Tuning a minibinder for a Saccharicrinis aurantiacus nucleotidyltransferase

The target was a nucleotidyltransferase family protein from Saccharicrinis aurantiacus.

Target sequence: MIKPTQNIALVILAAGKGQRMGEAKQLMRYKNKALINHQVDKALELGAKDVYLVVGAHKERIENALTEPSVHMIYNENWEKGIGASIAKAVQVISELGTYDAVLISLADQPLIPLEHYRKLLMQFQSSAKSIIATKAEESIGVPAVFGKRYFSALMDLQDNKGAKSIINSNKDTVTLVCLGKGYLDIDTPEDYRNLLQNQ

Starting binder sequence: MNPDDLLDPEELEYMKDQTALGEFMLLYYSDKIEEGEEGALERAKREINENYDEILEEPDFTGKEREYIAIVREQALEELEEAAREVQ

Predicted structure:
Amino acid sequence: MIKPTQNIALVILAAGKGQRMGEAKQLMRYKNKALINHQVDKALELGAKDVYLVVGAHKERIENALTEPSVHMIYNENWEKGIGASIAKAVQVISELGTYDAVLISLADQPLIPLEHYRKLLMQFQSSAKSIIATKAEESIGVPAVFGKRYFSALMDLQDNKGAKSIINSNKDTVTLVCLGKGYLDIDTPEDYRNLLQNQ
Amino acid sequence: MNPDDLLDPEELEYMKDQTALGEFMLLYYSDKIEEGEEGALERAKREINENYDEILEEPDFTGKEREYIAIVREQALEELEEAAREVQ
């Protein structure tokens, strides 16, 4: 359970680009709703007052698919520049509000990361309130990740396709890692998606 | 014609779930065709047709639901053909 004394903005990056698959993945259906709505539902279940959804090329399609009216949409007009631009835009908006102690950055195309993993990230941040809490998945370190507000300036300086990993690597002494177990499934092929649908 | 107009909202949600894999195949194989992968068009048509043939084994679909599937299937196949023509 999240302590109520910290105000953490929950950001879902959905500004995907590229070919047709990249456009549609967050809108794929699972258990009777689009994957983006599963991500929004998780964010709300974590106790977030405000959920921020960063959109780009598919703004209208994502907007039409959303079932939760309280989601704050952030349009990144520079969505073609990459994930760094999307993170920077989201943190710029959040920083201007001035009410948040931290940001949790997550991706719309990671719908199978379990809710408990997000809870662990938030619990670890509450223990070390001015640190970075990042996900470790096998050999990879990155998002979902929590960044305390002292990192907002670095996040806003992200450019193009440089993601949060560069900030994590530059600040290893203040990073706590939360391991993501084997239960995560990336959906890249029709067989992957068929297997997902069969486990409904 | 927009096949979504054939169905009321509850039917449409149900049918979107039933056609979800076929829609994913359309997107996946469109990318493969545009990348120039050899044999992608023929493989796509085979797998999409097999998927929709399997779906149509459901005995309880209404006439409108069967019409929805037919239209979605035809539109998917047409989009794949167009993607292949644009790569040549």

All structures here were computed rather than measured, so read every effect on binding as a prediction.

The first mutant combined L27M, Y28F, S30L and E34F, and predicted affinity was about unchanged. Binder F28 still lay against target T189 and P190 and added target M21. Binder F34 replaced a salt bridge to target R20 with simple packing, while binder positions 27 and 30 lost touch with that arginine. Gains and losses may have cancelled, and the starting design remained the incumbent.

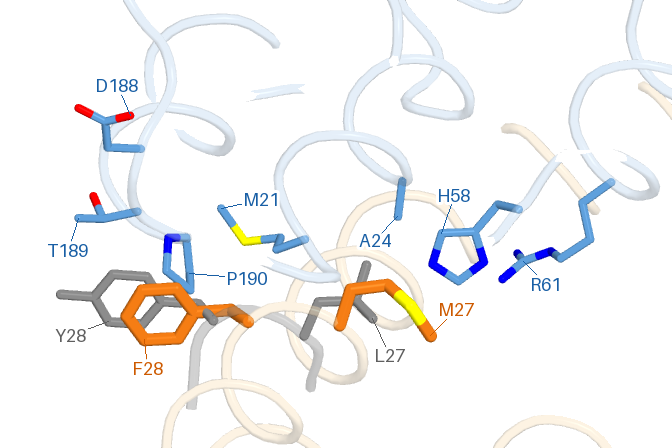
Y28F and L27M near target M21, A24, T189 and P190, with old side chains gray, new ones orange and target residues blue. Throughout, dashed lines are the polar contacts of just the one model drawn; some don't hold up in repeat predictions, and the text doesn't count them.

With K16Y, D17N, A20L and F24Y, computed binding went down sharply. The mutant could not be placed reliably, so only the old contacts offered clues. Binder F24 had nestled among target M21, M28, I187, T189, P190 and Y193, with binder A20 also against Y193. Extra bulk there could have caused crowding, but no single substitution could be blamed.

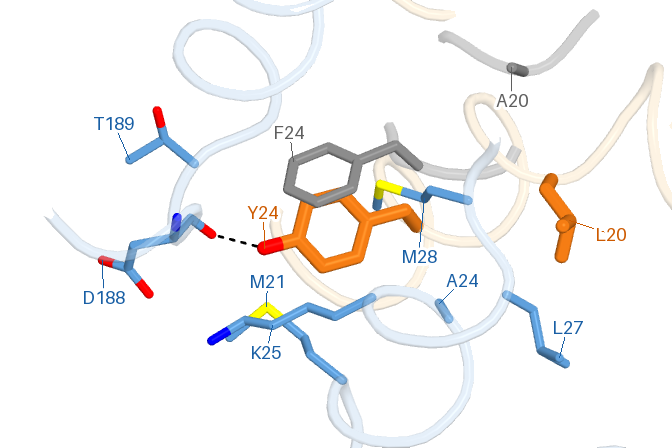
F24Y and A20L with target M21, M28, D188 and T189.

Pairing A20V with F24L made the modelled interaction much weaker, again without a dependable complex. Leucine may have filled the aromatic ring's hydrophobic site poorly, or branched valine may have fitted badly beside target Y193.

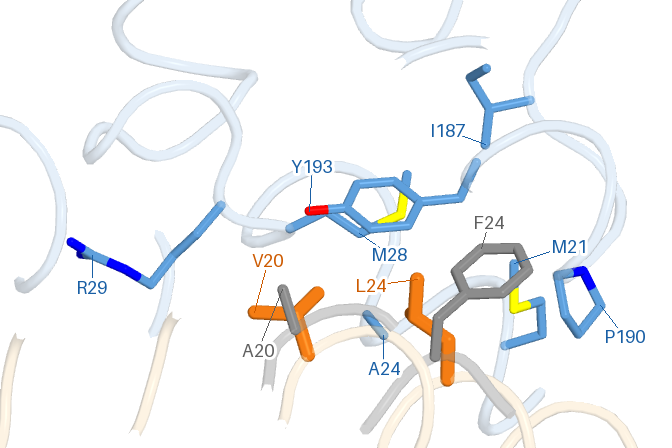
F24L and A20V with target M21, M28, I187 and Y193.

E13R, A20Q, L27F and D31N were predicted to diminish binding greatly, and the binding mode became uncertain. Binder E13 had formed a salt bridge with target R29, which an arginine would probably repel. Enlarging position 20 or disturbing binder D31's hydrogen bond to the backbone of target M21 could also have hurt.

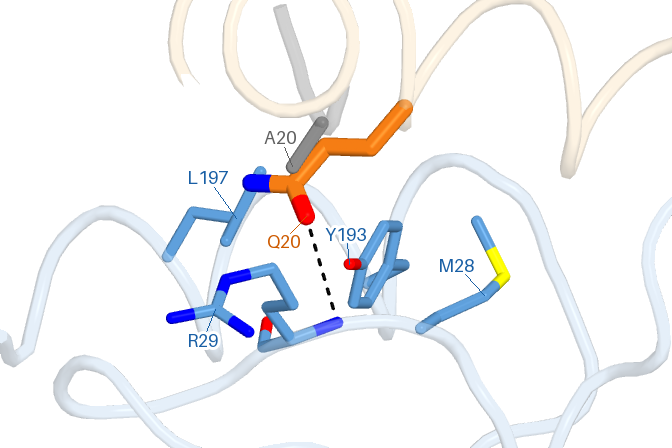
A20Q with target M28, R29, Y193 and L197.

Predicted affinity was higher with D17N, A20S and L21M. Binder N17 traded a salt bridge to target R29 for hydrogen bonds to both R29 and N32. Binder S20, only a hydroxyl larger than alanine, hydrogen-bonded to target Y193 and the R29 backbone. Binder M21 kept leucine's contacts with target Y193 and R194. The new polar network was a plausible source of the gain, and this mutant became the incumbent.

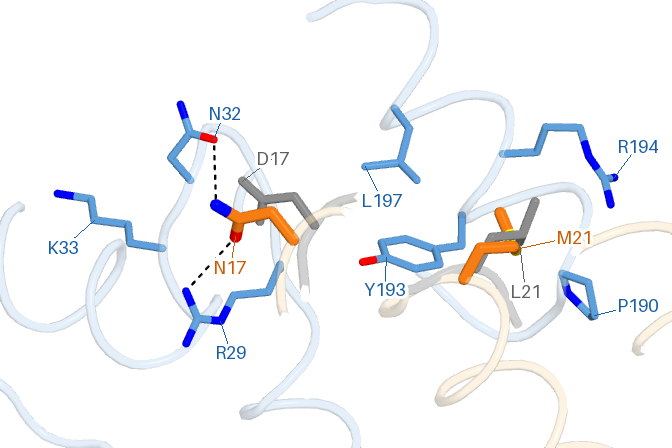
L21M and D17N with target R29, N32, Y193 and R194.

Next came F24W, M25L and D31Y, and the modelled interaction got far weaker. No trustworthy arrangement emerged. Tryptophan may have been too large for the site around binder F24, while tyrosine removed the carboxylate that had held the backbone of target R20 and M21.

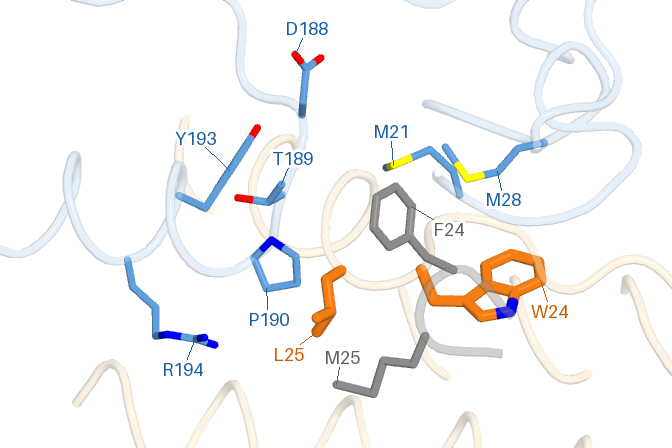
F24W and M25L with target M21, M28, P190 and Y193.

Y28W and K64R together were predicted to boost binding. Binder W28 covered target D188, T189 and P190, where tyrosine had touched target M21, T189 and P190. Elsewhere, binder D31 gained contact with target G18 and binder M25 lost target P190. Position 64 had no persistent target contact before or after, making the broader ring the likelier contributor. Both substitutions were carried forward.

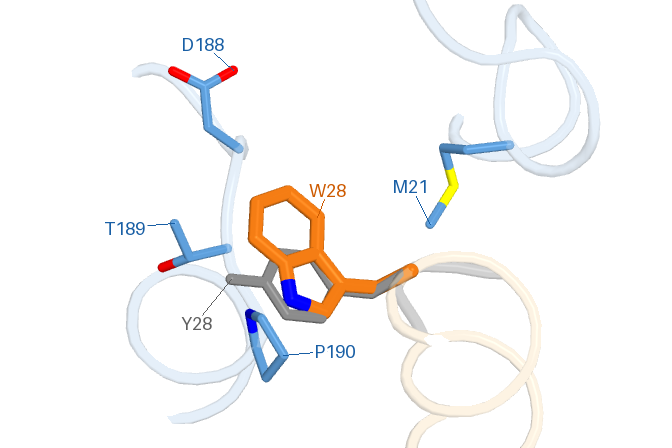
Y28W with target M21, D188, T189 and P190.

Computed binding fell steeply with F24Y, D31L, E34D and E47D, leaving no credible docked structure. Binder D31 had been hydrogen-bonding to the backbone of target Q19, R20 and M21, which a leucine side chain cannot do. That was a reasonable suspect, although the substitutions also altered the central ring and the acid paired with target R20.

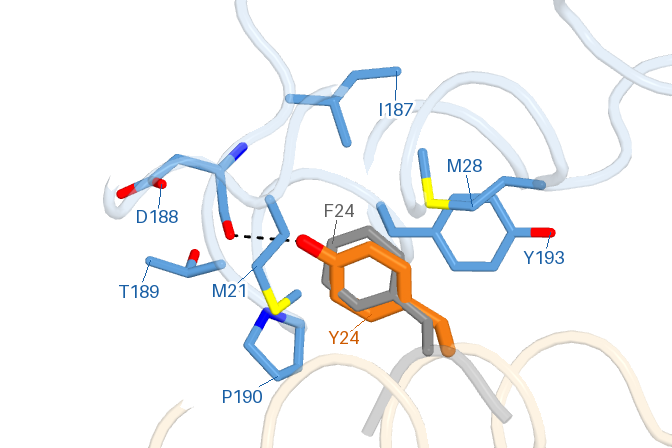
F24Y with target M21, M28, I187, D188 and Y193.

For N17L with L27I, predicted affinity was much lower, and the model could not settle on a placement. Leucine could not replace binder N17's hydrogen bonds to target R29 and N32. Isoleucine, branched close to the backbone, may also have fitted poorly where binder L27 had met target R20 and M21.

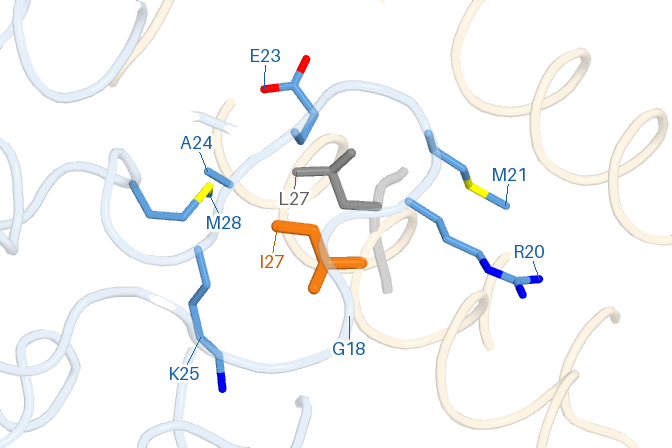
L27I with target R20, M21 and A24.

The combination K16Q, N17E, S20M and W28L greatly weakened the modelled interaction and left its geometry unresolved. It removed a positive charge near target R29, but also the binder's N17 amide, S20 hydroxyl and W28 ring. Disrupting their hydrogen bonds and packing presumably outweighed any relief from repulsion.

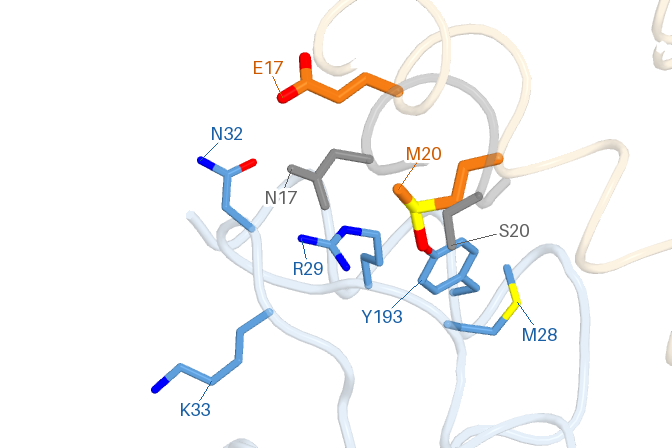
S20M and N17E with target R29, N32 and Y193.

I71V plus A83V left computed binding essentially level. Binder position 71 stayed out of steady contact, and V83 only grazed target R20, as alanine had. Binder S20 picked up packing against target Y193, but the incumbent stayed.

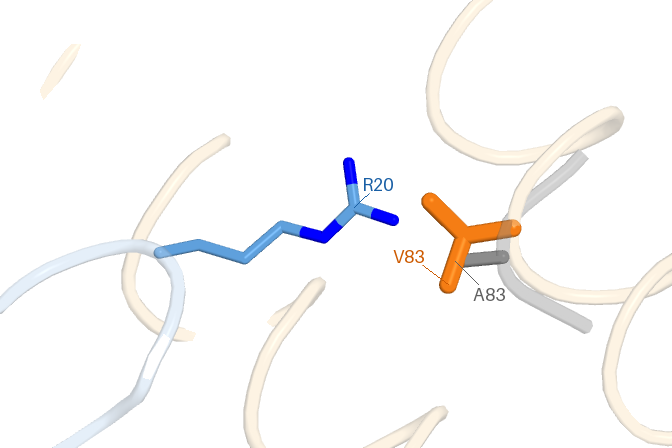
A83V beside target R20.

A mutant carrying E13N, E23R, D31P and E47K had far lower predicted affinity and no reliable bound structure. It removed the salt bridges from binder E13 to target R29 and from binder E23 to target R61, putting a like charge in the latter spot. Proline also erased binder D31's hydrogen bonds and may have distorted the first helix.

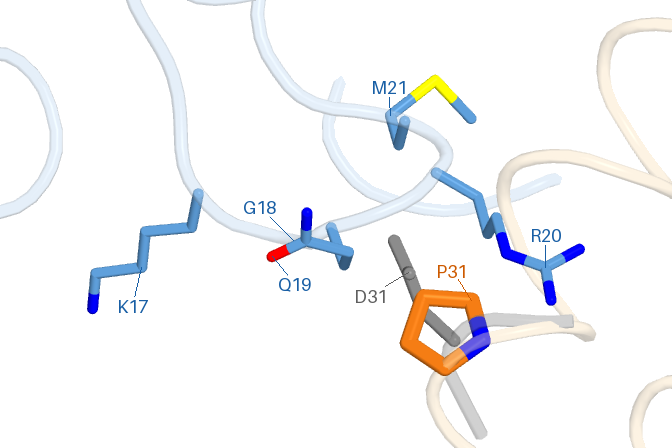
D31P, laid onto the earlier design's pose, with target G18, Q19, R20 and M21.

N17A and D31A were predicted to diminish binding severely. Binder A17 merely brushed target N32 and binder A31 scarcely reached target M21, so both sets of hydrogen bonds were gone. Binder S20 also lost its hold on target R29. Since alanine adds no bulk, this suggested that the polar groups themselves mattered, at one position or both.

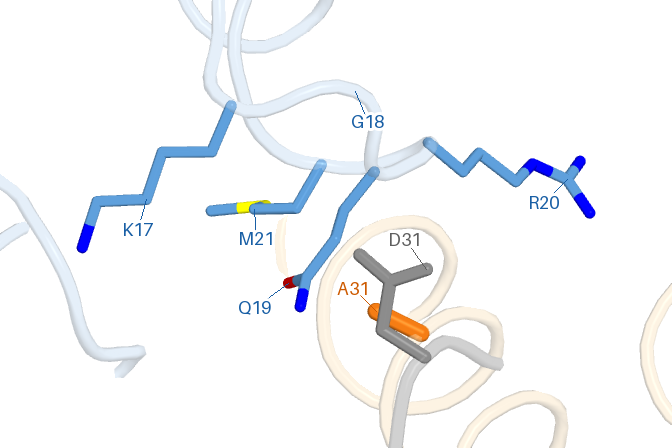
D31A with target G18, Q19, R20 and M21.

Computed binding went up with M25L, E34D, I55V and A83V. Binder L25 rested against target P190, where methionine had only skimmed target R194. The shorter binder D34 kept the salt bridge to target R20, and binder V83 now pressed against that arginine. Position 55 made no steady contact. Closer packing may have explained the gain, though A83V had done little alongside I71V. All four entered the incumbent.

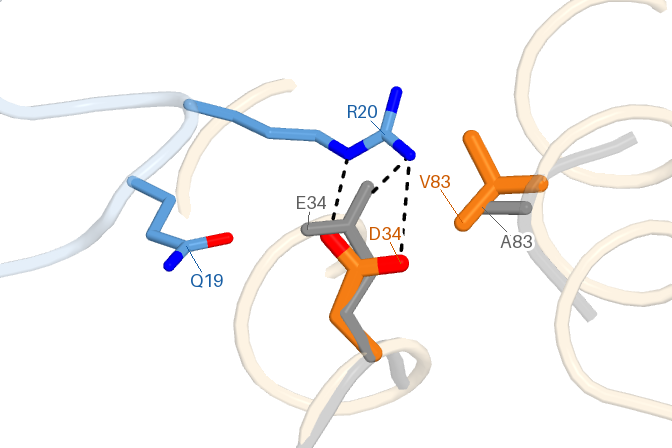
E34D and A83V with target Q19 and R20.

The modelled interaction got weaker with S20D, M21L and D31F. Binder D20 formed a salt bridge with target R29 but lost serine's hydrogen bonds, and binder L21 kept target R194 while losing Y193 and L197. Binder F31 touched target R20 and M21 without bonding to their backbone. The new charge pair apparently could not make up for these losses.

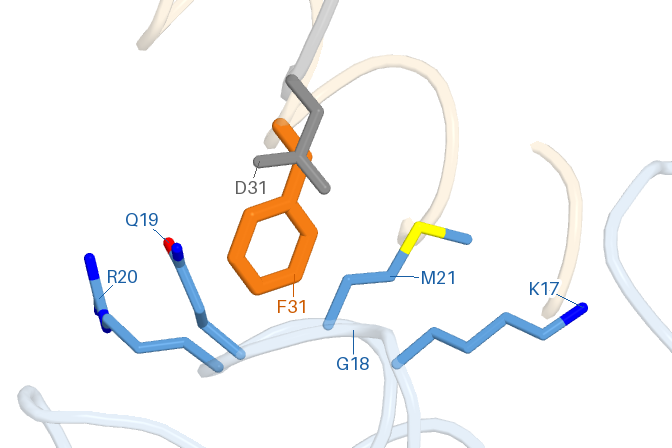
D31F with target G18, Q19, R20 and M21.

After E13H, F24Y and E79A, predicted affinity held roughly steady. Binder Y24 kept phenylalanine's contacts and added a hydrogen bond to the backbone of target D188, so tyrosine could fit here despite appearing in earlier losing mutants. Binder H13 replaced its salt bridge with hydrogen bonds to target R29 and the N32 backbone, while binder A79 gave up a salt bridge to target R20. These changes may have balanced out, and the incumbent was retained.

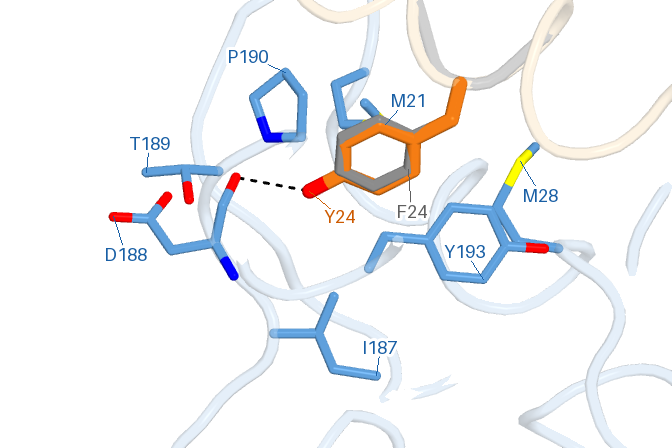
F24Y with target M21, M28, I187, D188 and Y193.

The best design overall therefore carried D17N, A20S, L21M, M25L, Y28W, E34D, I55V, K64R and A83V. Its predicted affinity was far higher than the starting design's, and its interface was modelled with confidence.

Final binder sequence: MNPDDLLDPEELEYMKNQTSMGEFLLLWYSDKIDEGEEGALERAKREINENYDEVLEEPDFTGREREYIAIVREQALEELEEVAREVQ

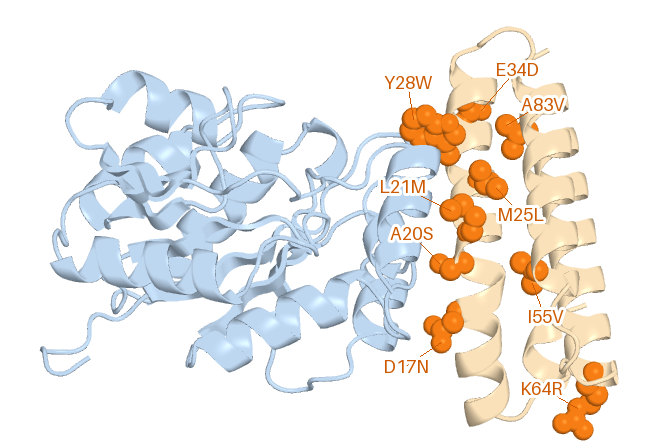
The whole final complex, with the target pale blue, the binder pale orange and side chains that differ from the start as orange spheres.

The predictions favored an interface carried mainly by the binder's first helix, although no substitution was tested alone. At its center, binder position 24 suited phenylalanine, or tyrosine in one setting, against target M21, M28, I187, T189, P190 and Y193. Hydrophobic binder residues surrounded it: M21 against target Y193, R194 and L197, L25 and W28 against target P190, and L27 against target R20 and M21.

On either side, the models favored short polar side chains. Binder N17 and S20 hydrogen-bonded around target R29, N32 and Y193, while binder D31 held the backbone of target Q19, R20 and M21. Acids complemented the target's arginines, with binder E13 at target R29, binder E47 at target R194, and binder D34, E79 and E86 at target R20, though some individual salt bridges looked exchangeable.

The changes to avoid, by these predictions, were replacing binder D31 or N17, putting anything larger than serine at position 20, using leucine or tryptophan at position 24, and placing positive charges opposite the target's arginines.